# A nanobody against a Xanthobacter DUF2249 protein

The surface covered by this nanobody lay near the N-terminus of a DUF2249 domain-containing protein from Xanthobacter. It combined loops, a helical face and a short stretch of strand, with isoleucines, prolines and valines set among polar and charged side chains.

Target sequence: MQLLLPDPIDVREIPARIRHVTNLSILDQLKPGEAVRIVNGHDPLPLRLQMEAVHGAAFSWTYVEQGPEVWQIEIGRLGAAGSGSDPGDTGDLPPGPSCTCGGH

Starting nanobody: QVQLQESGGGLVQPGGSLRLSCAASGRISGRIISSWFRQAPGKEREFVATADWSGGETFYADSVQGRFTVSRDNAKNTVYLQMNSLKPEDTAVYYCAIILKGPDGEMGQYWGQGTQVTVSS

Predicted starting complex, target first:
């Protein structure tokens, strides 16, 4: 079985001033379990740092190629993005006060 | 599987206008980002315009700003490049490229085959 896969998304030809916004728009379209490959002319470290700061462990980041002129990254959206912080969630927590639903 | 069909190229005199079309097969779902590129003989392919149809942002190369406009017809799964005040240096093969999510959830970049635009008196 041979599948025709779409090309990785190559943003190198897009002007640098809009590349960051374009990358963010691409990532915003990923649903849990989906992934995308991006080709860039530089390590997109600002995008990675922003993604990690805003989303934490909701995305995976894997370098496929690490420069110096071609950087290819596979970015996946993990299924953990919807886990709540505290409304009565898991049995793994130590014993304590009852669930504080909607709590602060 | 998504395929792109470009049309609308041709021969035009300086100062004239053409509208290029880029039609995607099947129904496009979700947000799309469309781009236009061009390549003149013996030159590197260069950026012309991009539009993120989910956010309304559009960007143009300096060489075409004010003369070229991108637009979209959602009912026809088609994006357009309106080219006005054409100059001989606009002569090139024009390519559309669209970032979209296919029917199986595969996200990627799809390219048209190109359409020739020739501006000559």
């Amino acid at each position: 079985m041979q599948l025709l896969l779409p090309d990785p998304i190559d943003v190198r030809e897009i002007p640098a001033r809009i590349r960051h916004v374009t990358n963010l728009s691409i990532l915003d379209q990923l649903k849990p379990g989906e992934a995308v490959r991006i080709v860039n002319g530089h390590d997109p470290l600002p995008l990675r740092l922003q993604m990690e700061a805003v989303h934490g462990a909701a995305f995976s980041w894997t370098y496929v190629e690490q420069g110096p002129e071609v950087w290819q990254i596979e970015i996946g959206r993990l299924g953990a993005a919807g886990s709540g912080s505290d409304p009565g969630d898991t049995g793994d927590l130590p014993p304590g006060p009852s669930c504080t639903c909607g709590g602060h | 599987q998504v395929q792109l069909q470009e049309s609308g190229g041709g021969l035009v005199q300086p100062g004239g206008s053409l509208r290029l079309s880029c039609a995607a097969s099947g129904r496009i779902s979700g947000r799309i980002i469309s781009s236009w590129f061009r390549q003149a003989p013996g030159k590197e392919r260069e950026f012309v315009a991009t539009a993120d149809w989910s956010g309304g942002e559009t960007f143009y190369a300096d060489s075409v700003q004010g003369r070229f406009t991108v637009s979209r017809d959602n009912a026809k799964n088609t994006v357009y490049l309106q080219m006005n005040s054409l100059k001989p240096e606009d002569t090139a093969v024009y390519y559309c490229a669209i970032i979209l999510k296919g029917p199986d959830g595969e996200m990627g970049q799809y390219w048209g085959q190109g359409t020739q635009v020739t501006v000559s008196s």

All structures and effects on binding here were computed rather than measured, reflecting how a structure prediction model judged the interface. Numbering runs sequentially along each chain and follows no antibody scheme.

In the starting model, the binder's CDR3 spanned the target from Pro6 and Asp7 to Glu34 and Val36. CDR2 met target Ile18 and Ser25, CDR1 reached target Asp28 and Gln29, and framework residues covered target Glu13 and Pro15. Each candidate was made from the working design, meaning the best one up to that point.

## The end of CDR3 and the target's N-terminal loop

Mutating tyrosine 110 to phenylalanine in CDR3 was predicted to be very damaging. The tyrosine had rested against target Pro6, and without its hydroxyl the nanobody could not be placed with confidence. Phenylalanine keeps a ring that could pack on proline, so that contact did not explain the loss.

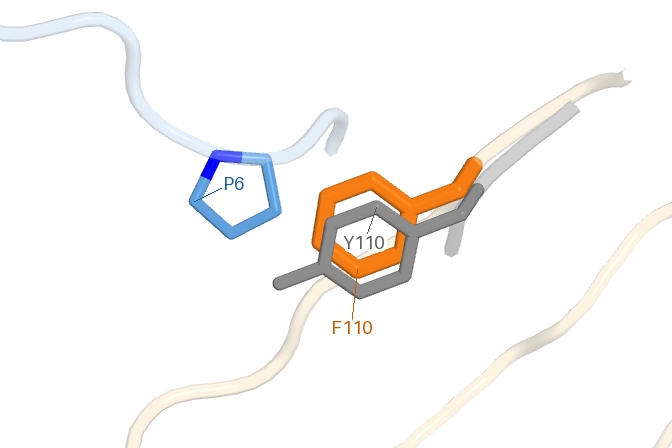
Tyrosine 110 to phenylalanine beside target Pro6, overlaid on the earlier pose, with the old side chain gray, the new one orange and the target blue. Here and below, any dashes link polar atoms that lie close in one sampled model; some don't hold up in repeat predictions, and the text doesn't count them.

Changing glutamine 109 to tyrosine gave a far poorer predicted binder. This CDR3 glutamine had lain against target Ile9 and hydrogen-bonded to the backbones of target Asp7 and Asp10. No reliable pose emerged for the mutant, perhaps because a rigid ring could not fit where a slim, flexible amide had approached the target's main chain.

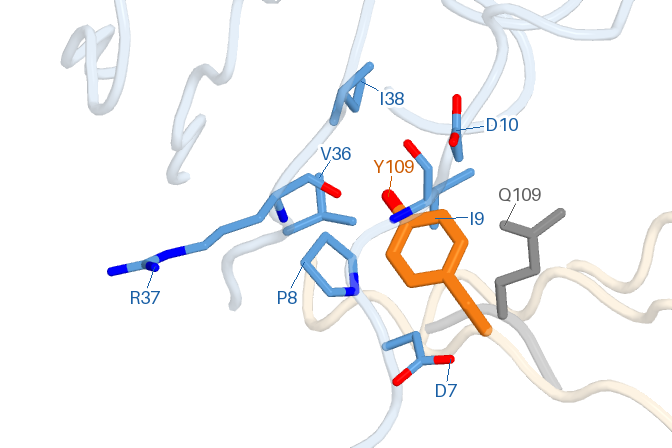
Glutamine 109 to tyrosine, overlaid on the earlier pose near target Asp7, Ile9 and Asp10.

Replacing the neighbouring aromatic, tyrosine 110 to tryptophan, was predicted to be harmless, with no real gain. The indole lay on target Pro6 as the phenol had. Both carry a hydrogen-bond donor that phenylalanine lacks, which may matter, although no partner for it was identified. The working design kept Tyr110.

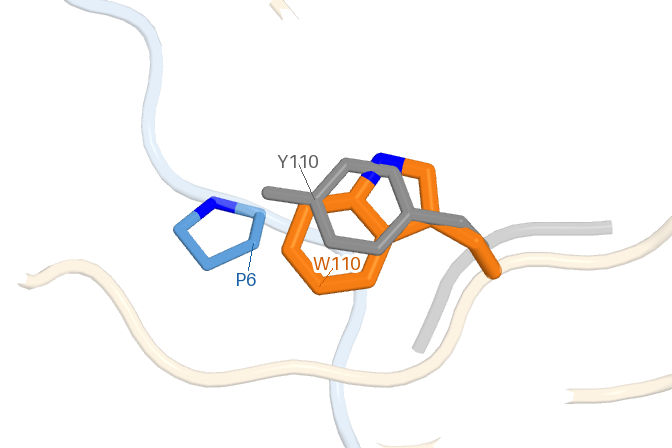
Tyrosine 110 to tryptophan beside target Pro6.

## CDR2 along the target helix

With serine 54 to threonine in CDR2, the candidate came out ahead in the prediction. Serine had only grazed target Ser25, whereas threonine packed against target Gln29, and binder Met107 also picked up a contact with target Ile9. The added methyl group may have helped the loop settle on the helix. This became the working design.

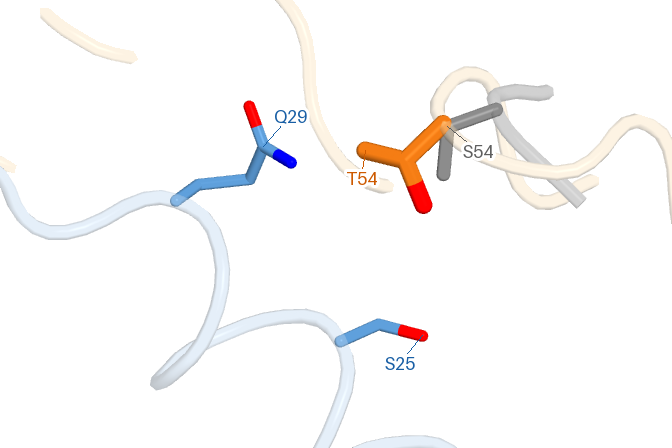
Serine 54 to threonine with target Ser25 and Gln29.

Phenylalanine 59 to leucine, also in CDR2, was predicted to be harmful. Both side chains touched target Ile18, so a lost partner did not account for the result. Possibly the broad, flat ring covered this hydrophobic spot better than a smaller branched chain could.

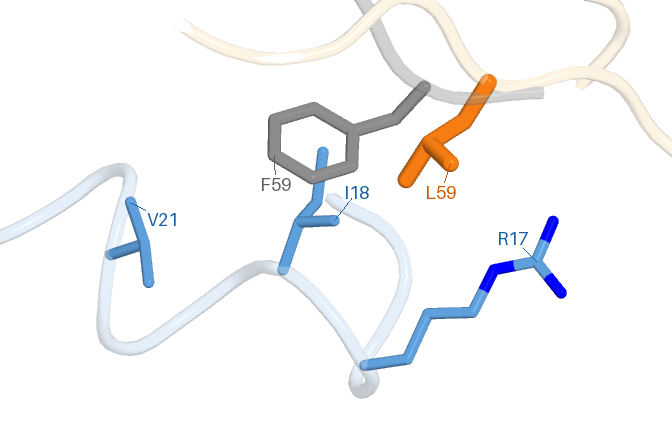
Phenylalanine 59 to leucine with target Arg17, Ile18 and Val21.

## Around the middle of CDR3

A candidate pairing glycine 105 to isoleucine with glycine 108 to serine fell far behind in the prediction. Binder Gly105 had skimmed target Glu34, and binder Gly108 had brushed target Pro6, Asp7 and Ile9. The double mutant had no dependable placement. Glycine permits turns and close approaches that other residues resist, but either mutation could have been responsible.

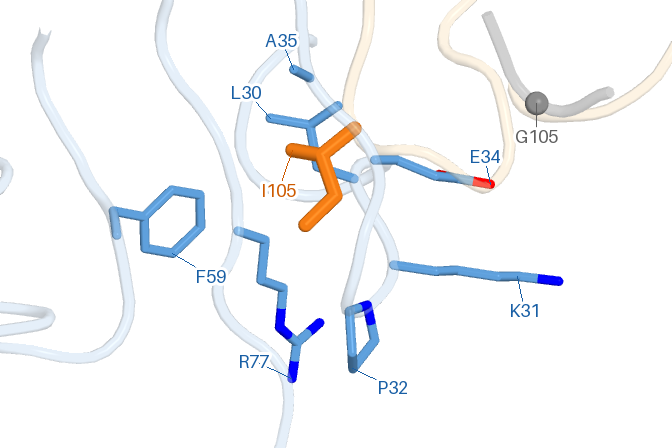
Glycine 105 to isoleucine, overlaid on the earlier pose near target Lys31, Pro32 and Glu34.

Glycine 102 to leucine was predicted to be highly damaging. This CDR3 glycine had made no persistent contact with the target, yet replacing it left the pose uncertain. A change in loop shape or a lack of room for leucine seemed the likeliest causes.

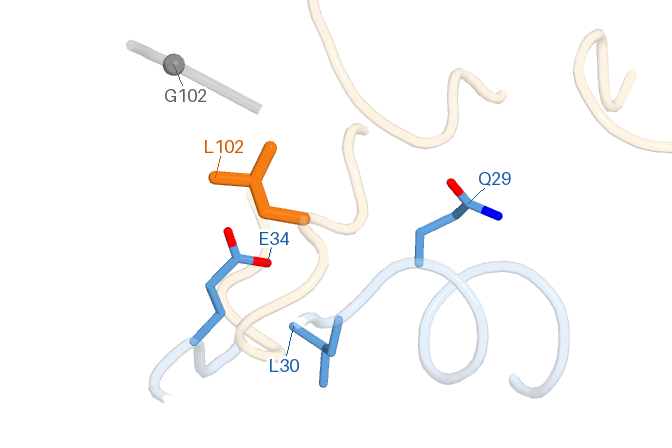
Glycine 102 to leucine, overlaid on the earlier pose near target Gln29, Leu30 and Glu34.

Combining glycine 55 to tyrosine in CDR2 with methionine 107 to isoleucine in CDR3 produced a much poorer predicted binder. The glycine had had no regular partner, while the methionine had reached across target Ile9, Ile26, Gln29, Leu30 and Val36. The complex could no longer be modelled confidently. A shorter, branched chain might have fitted that largely hydrophobic patch badly, though this candidate could not separate the two mutations.

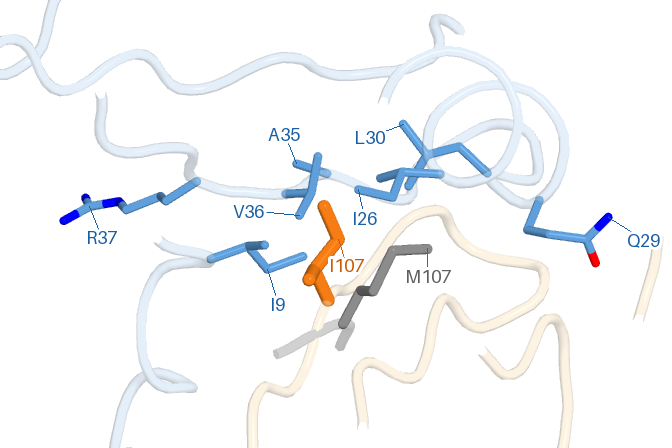
Methionine 107 to isoleucine, overlaid on the earlier pose among target Ile9, Ile26, Gln29, Leu30 and Val36.

## CDR2 between target Pro15 and Ser25

Aspartate 52 to serine in CDR2 was predicted to be advantageous. The aspartate had hydrogen-bonded to target Ser25, and the serine made no lasting contact at all. Around it, binder Ile33 gained packing on target Ile14, binder Thr50 met target Pro15, and binder Arg31 regained a backbone hydrogen bond to target Gln29. Meanwhile, binder Phe47 and Phe59 left target Ile18, and binder Thr54 left target Gln29.

A carboxylate is costly to shield from water, so removing it may have been worth more than its hydrogen bond, or the benefit may have come from the repacking. Ser52 joined Thr54 in the working design.

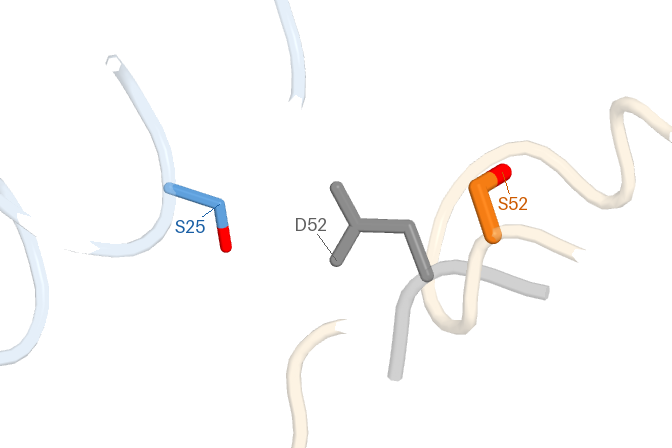
Aspartate 52 to serine beside target Ser25.

Tried alone, glycine 55 to tyrosine came out behind in the prediction. The ring reached target Val21, where glycine had offered no stable contact. An added contact was therefore no guarantee of a better design, and this one may have come at the price of strain in the CDR2 turn.

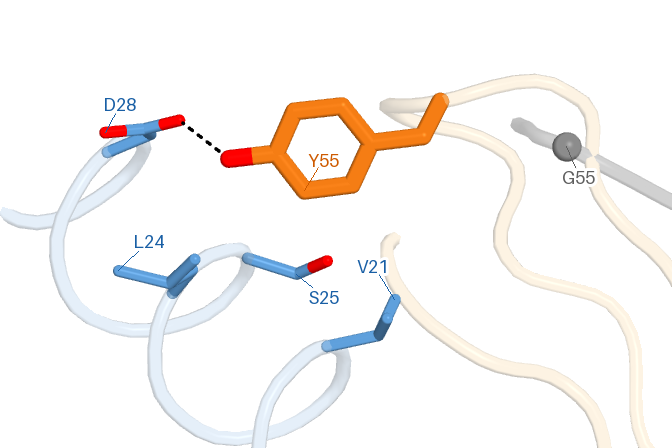
Glycine 55 to tyrosine with target Val21, Leu24, Ser25 and Asp28.

The mutation of phenylalanine 59 to tyrosine was predicted to be tolerated, leaving things about level. By then the phenylalanine lay on target Pro15 and Arg17, and tyrosine instead covered target Arg17 and Ile18. Taken with the leucine result, this suggested that the ring mattered more than the hydroxyl. Phe59 stayed in the working design.

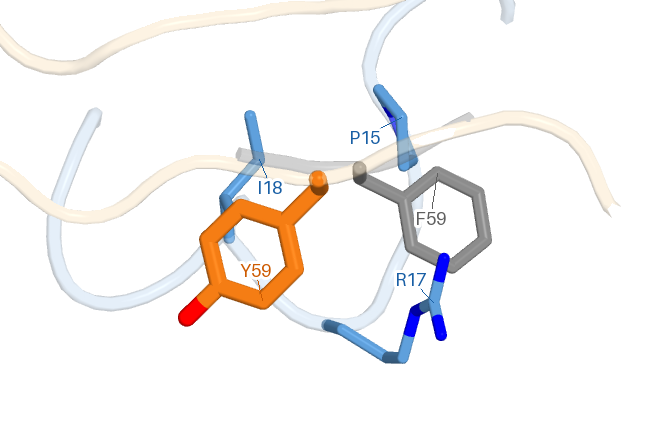
Phenylalanine 59 to tyrosine with target Pro15, Arg17 and Ile18.

## The centre of the interface

Changing isoleucine 33 to lysine in CDR1 was predicted to be severely harmful. The isoleucine had sat against target Ile14 and Thr22, and the lysine variant found no convincing pose. The mutation probably put a positive charge in a mostly nonpolar spot with nothing to compensate for it.

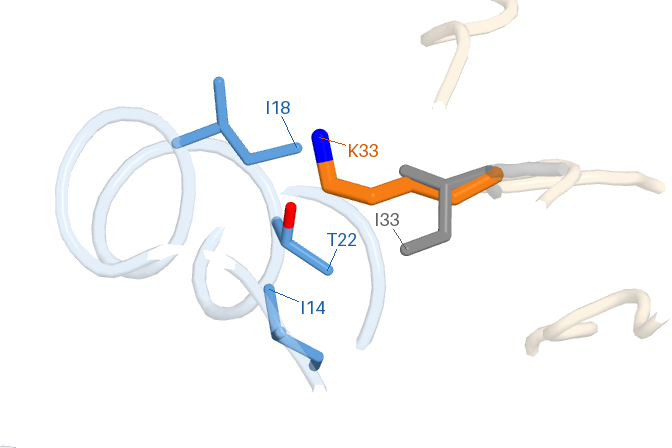
Isoleucine 33 to lysine, overlaid on the earlier pose near target Ile14, Ile18 and Thr22.

Next door in CDR1, isoleucine 32 to threonine left the candidate far behind in the prediction. Binder Ile32 had leaned on Ser25, Ile26 and Gln29 of the target helix, and with threonine the placement became unreliable. Since both residues branch at the beta carbon, lost hydrophobic bulk or added polarity was the probable cause.

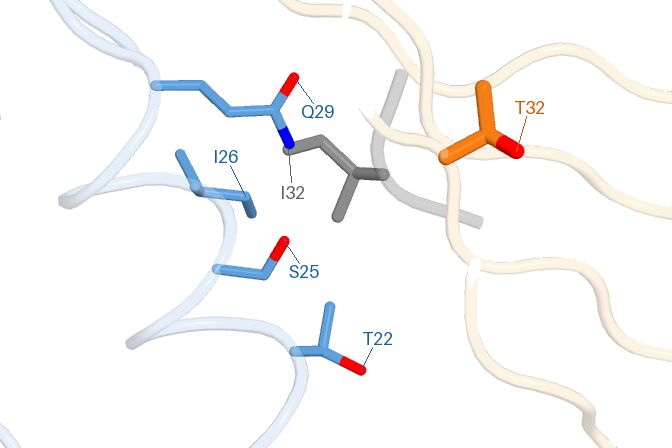
Isoleucine 32 to threonine with target Ser25, Ile26 and Gln29.

Isoleucine 99 to tryptophan, near the start of CDR3, made a far poorer predicted binder. The original side chain had nestled against target Ile9 and Ile14, while the mutant could not be positioned with confidence. Tryptophan is also hydrophobic, so the trouble was more plausibly its size and shape.

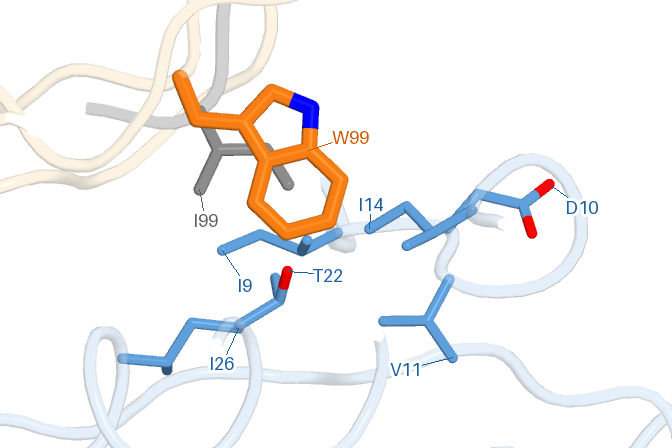
Isoleucine 99 to tryptophan among target Ile9, Ile14, Thr22 and Ile26.

Together, isoleucine 33 to valine in CDR1 and threonine 54 to isoleucine in CDR2 were predicted to be helpful. Binder Val33 gave up the packing on target Ile14 and Thr22, retaining only a light touch on target Ile18 and Thr22. Binder Ile54 rested on target Ser25, whereas the threonine had been without a steady partner.

Elsewhere, binder Phe59 recovered target Ile18 and binder Ile99 recovered target Ile26. Binder Thr50 lost target Ile18, and target Gln29 lost both its packing with binder Met107 and its backbone hydrogen bond with binder Arg31. Trimming one side chain while enlarging another may have seated the nanobody better, but neither mutation could be credited alone. Both were carried into the working design.

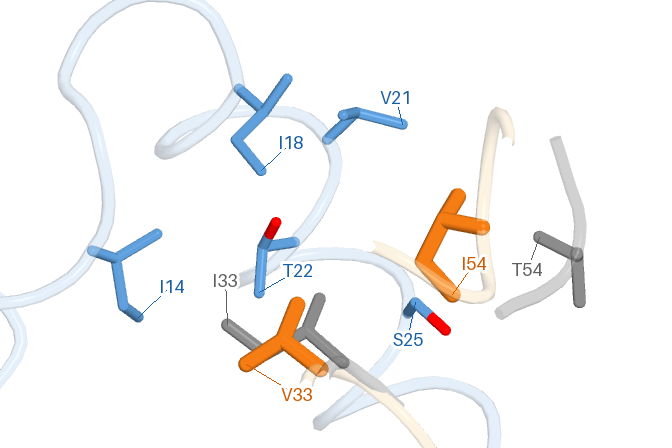
Isoleucine 33 to valine and threonine 54 to isoleucine with target Ile14, Ile18, Thr22 and Ser25.

## The two ends of the target helix

On its own, methionine 107 to isoleucine was predicted to be strongly damaging. In the working design, this CDR3 methionine touched target Ile26, Leu30 and Val36. Isoleucine kept the latter two but exchanged target Ile26 for Gln29. Binder Ile99 also lost target Ile26, and binder Lys101 stopped packing against target Glu34.

Methionine's long, flexible chain apparently reached where a branched one could not. Both mutations of the earlier pairing at binder positions 55 and 107 had now fared poorly in isolation, albeit in different backgrounds.

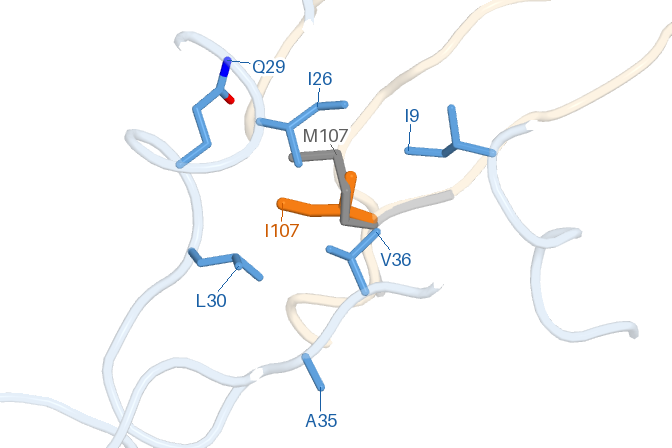
Methionine 107 to isoleucine with target Ile26, Gln29, Leu30 and Val36.

The candidate carrying arginine 31 to glycine in CDR1 and isoleucine 54 to histidine in CDR2 came out far behind in the prediction. The arginine had only brushed target Gln29, and glycine held no consistent contact. Histidine lay against target Gln29, whereas isoleucine had met target Ser25.

Binder Ile99 lost target Ile14 and Ile26, binder Thr50 moved from target Pro15 to Ile18, and binder Met107 gained target Gln29. Binder Lys101 also came close to the like charge of target Lys31. Looser central packing and some repulsion could explain the drop, though the share of each mutation remained unknown.

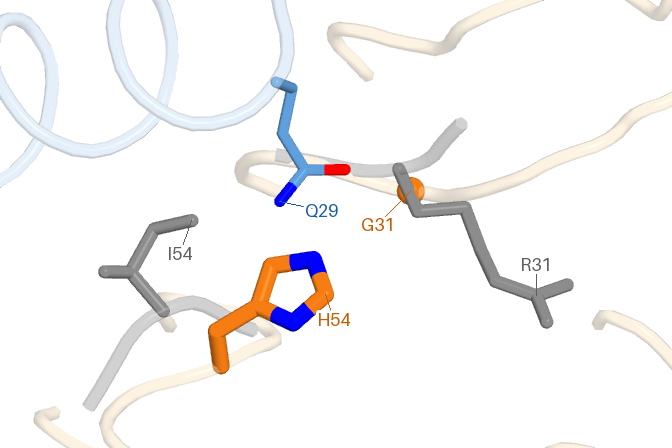
Arginine 31 to glycine and isoleucine 54 to histidine near target Gln29, with the old binder overlaid on the new pose.

Mutating threonine 50 to arginine in CDR2 yielded a much poorer predicted binder. The threonine had been tucked against target Pro15, and no trustworthy pose was found with arginine. A long, charged side chain probably lacked room there, even with the target's acidic Glu13 in the neighbourhood.

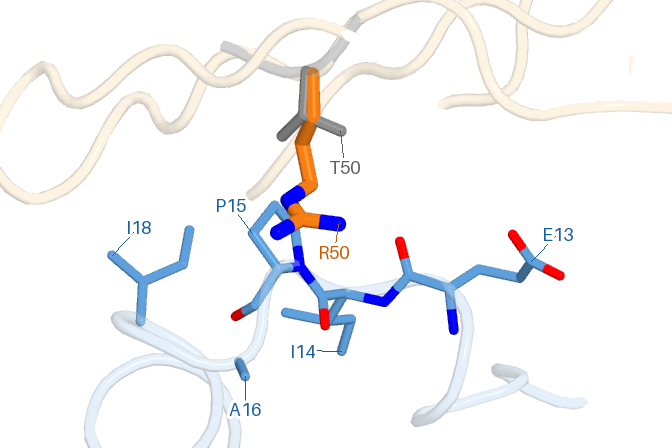
Threonine 50 to arginine, overlaid on the earlier pose near target Glu13, Pro15 and Ile18.

## The whole interface

The best design overall differed from the start by isoleucine 33 to valine, aspartate 52 to serine and serine 54 to isoleucine. It was a far better predicted binder than the starting nanobody, and its interface was modelled with confidence.

Final nanobody: QVQLQESGGGLVQPGGSLRLSCAASGRISGRIVSSWFRQAPGKEREFVATASWIGGETFYADSVQGRFTVSRDNAKNTVYLQMNSLKPEDTAVYYCAIILKGPDGEMGQYWGQGTQVTVSS

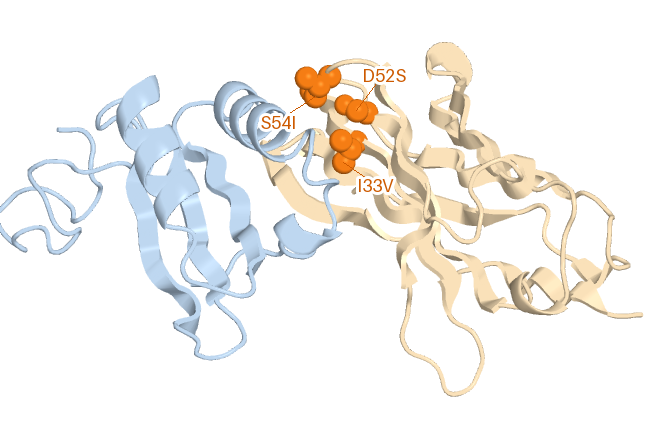
The final complex, with the target pale blue, the binder pale orange and the side chains that differ from the start as orange spheres.

The predictions favored a binder that met this target's nonpolar surface with closely fitted hydrophobic side chains. Binder Ile32 lay along the helix, binder Ile99 covered target Ile9, Ile14 and Ile26, and the flexible binder Met107 reached target Ile26, Leu30 and Val36. At the edges, they favored phenylalanine or tyrosine at binder position 59, by target Arg17 and Ile18, and tyrosine or tryptophan at binder position 110, on target Pro6.

Among polar contacts, the predictions favored keeping binder Gln109, whose backbone paired with that of target Asp7. The final model also had a salt bridge from binder Lys101 to target Glu34 and a hydrogen bond from binder Trp111 to target Asp7, though neither position was mutated.

The predicted gains came from a small, neutral serine at binder position 52 and from valine at 33 combined with isoleucine at 54. The changes to avoid in the binder were long, charged side chains at 33 or 50, a smaller polar one at 32, bulky rings at 99 or 109, and beta branching at 107. The predictions also favored leaving the binder's loop glycines alone, on direct evidence at 55 and 102 and on joint evidence at 105 and 108.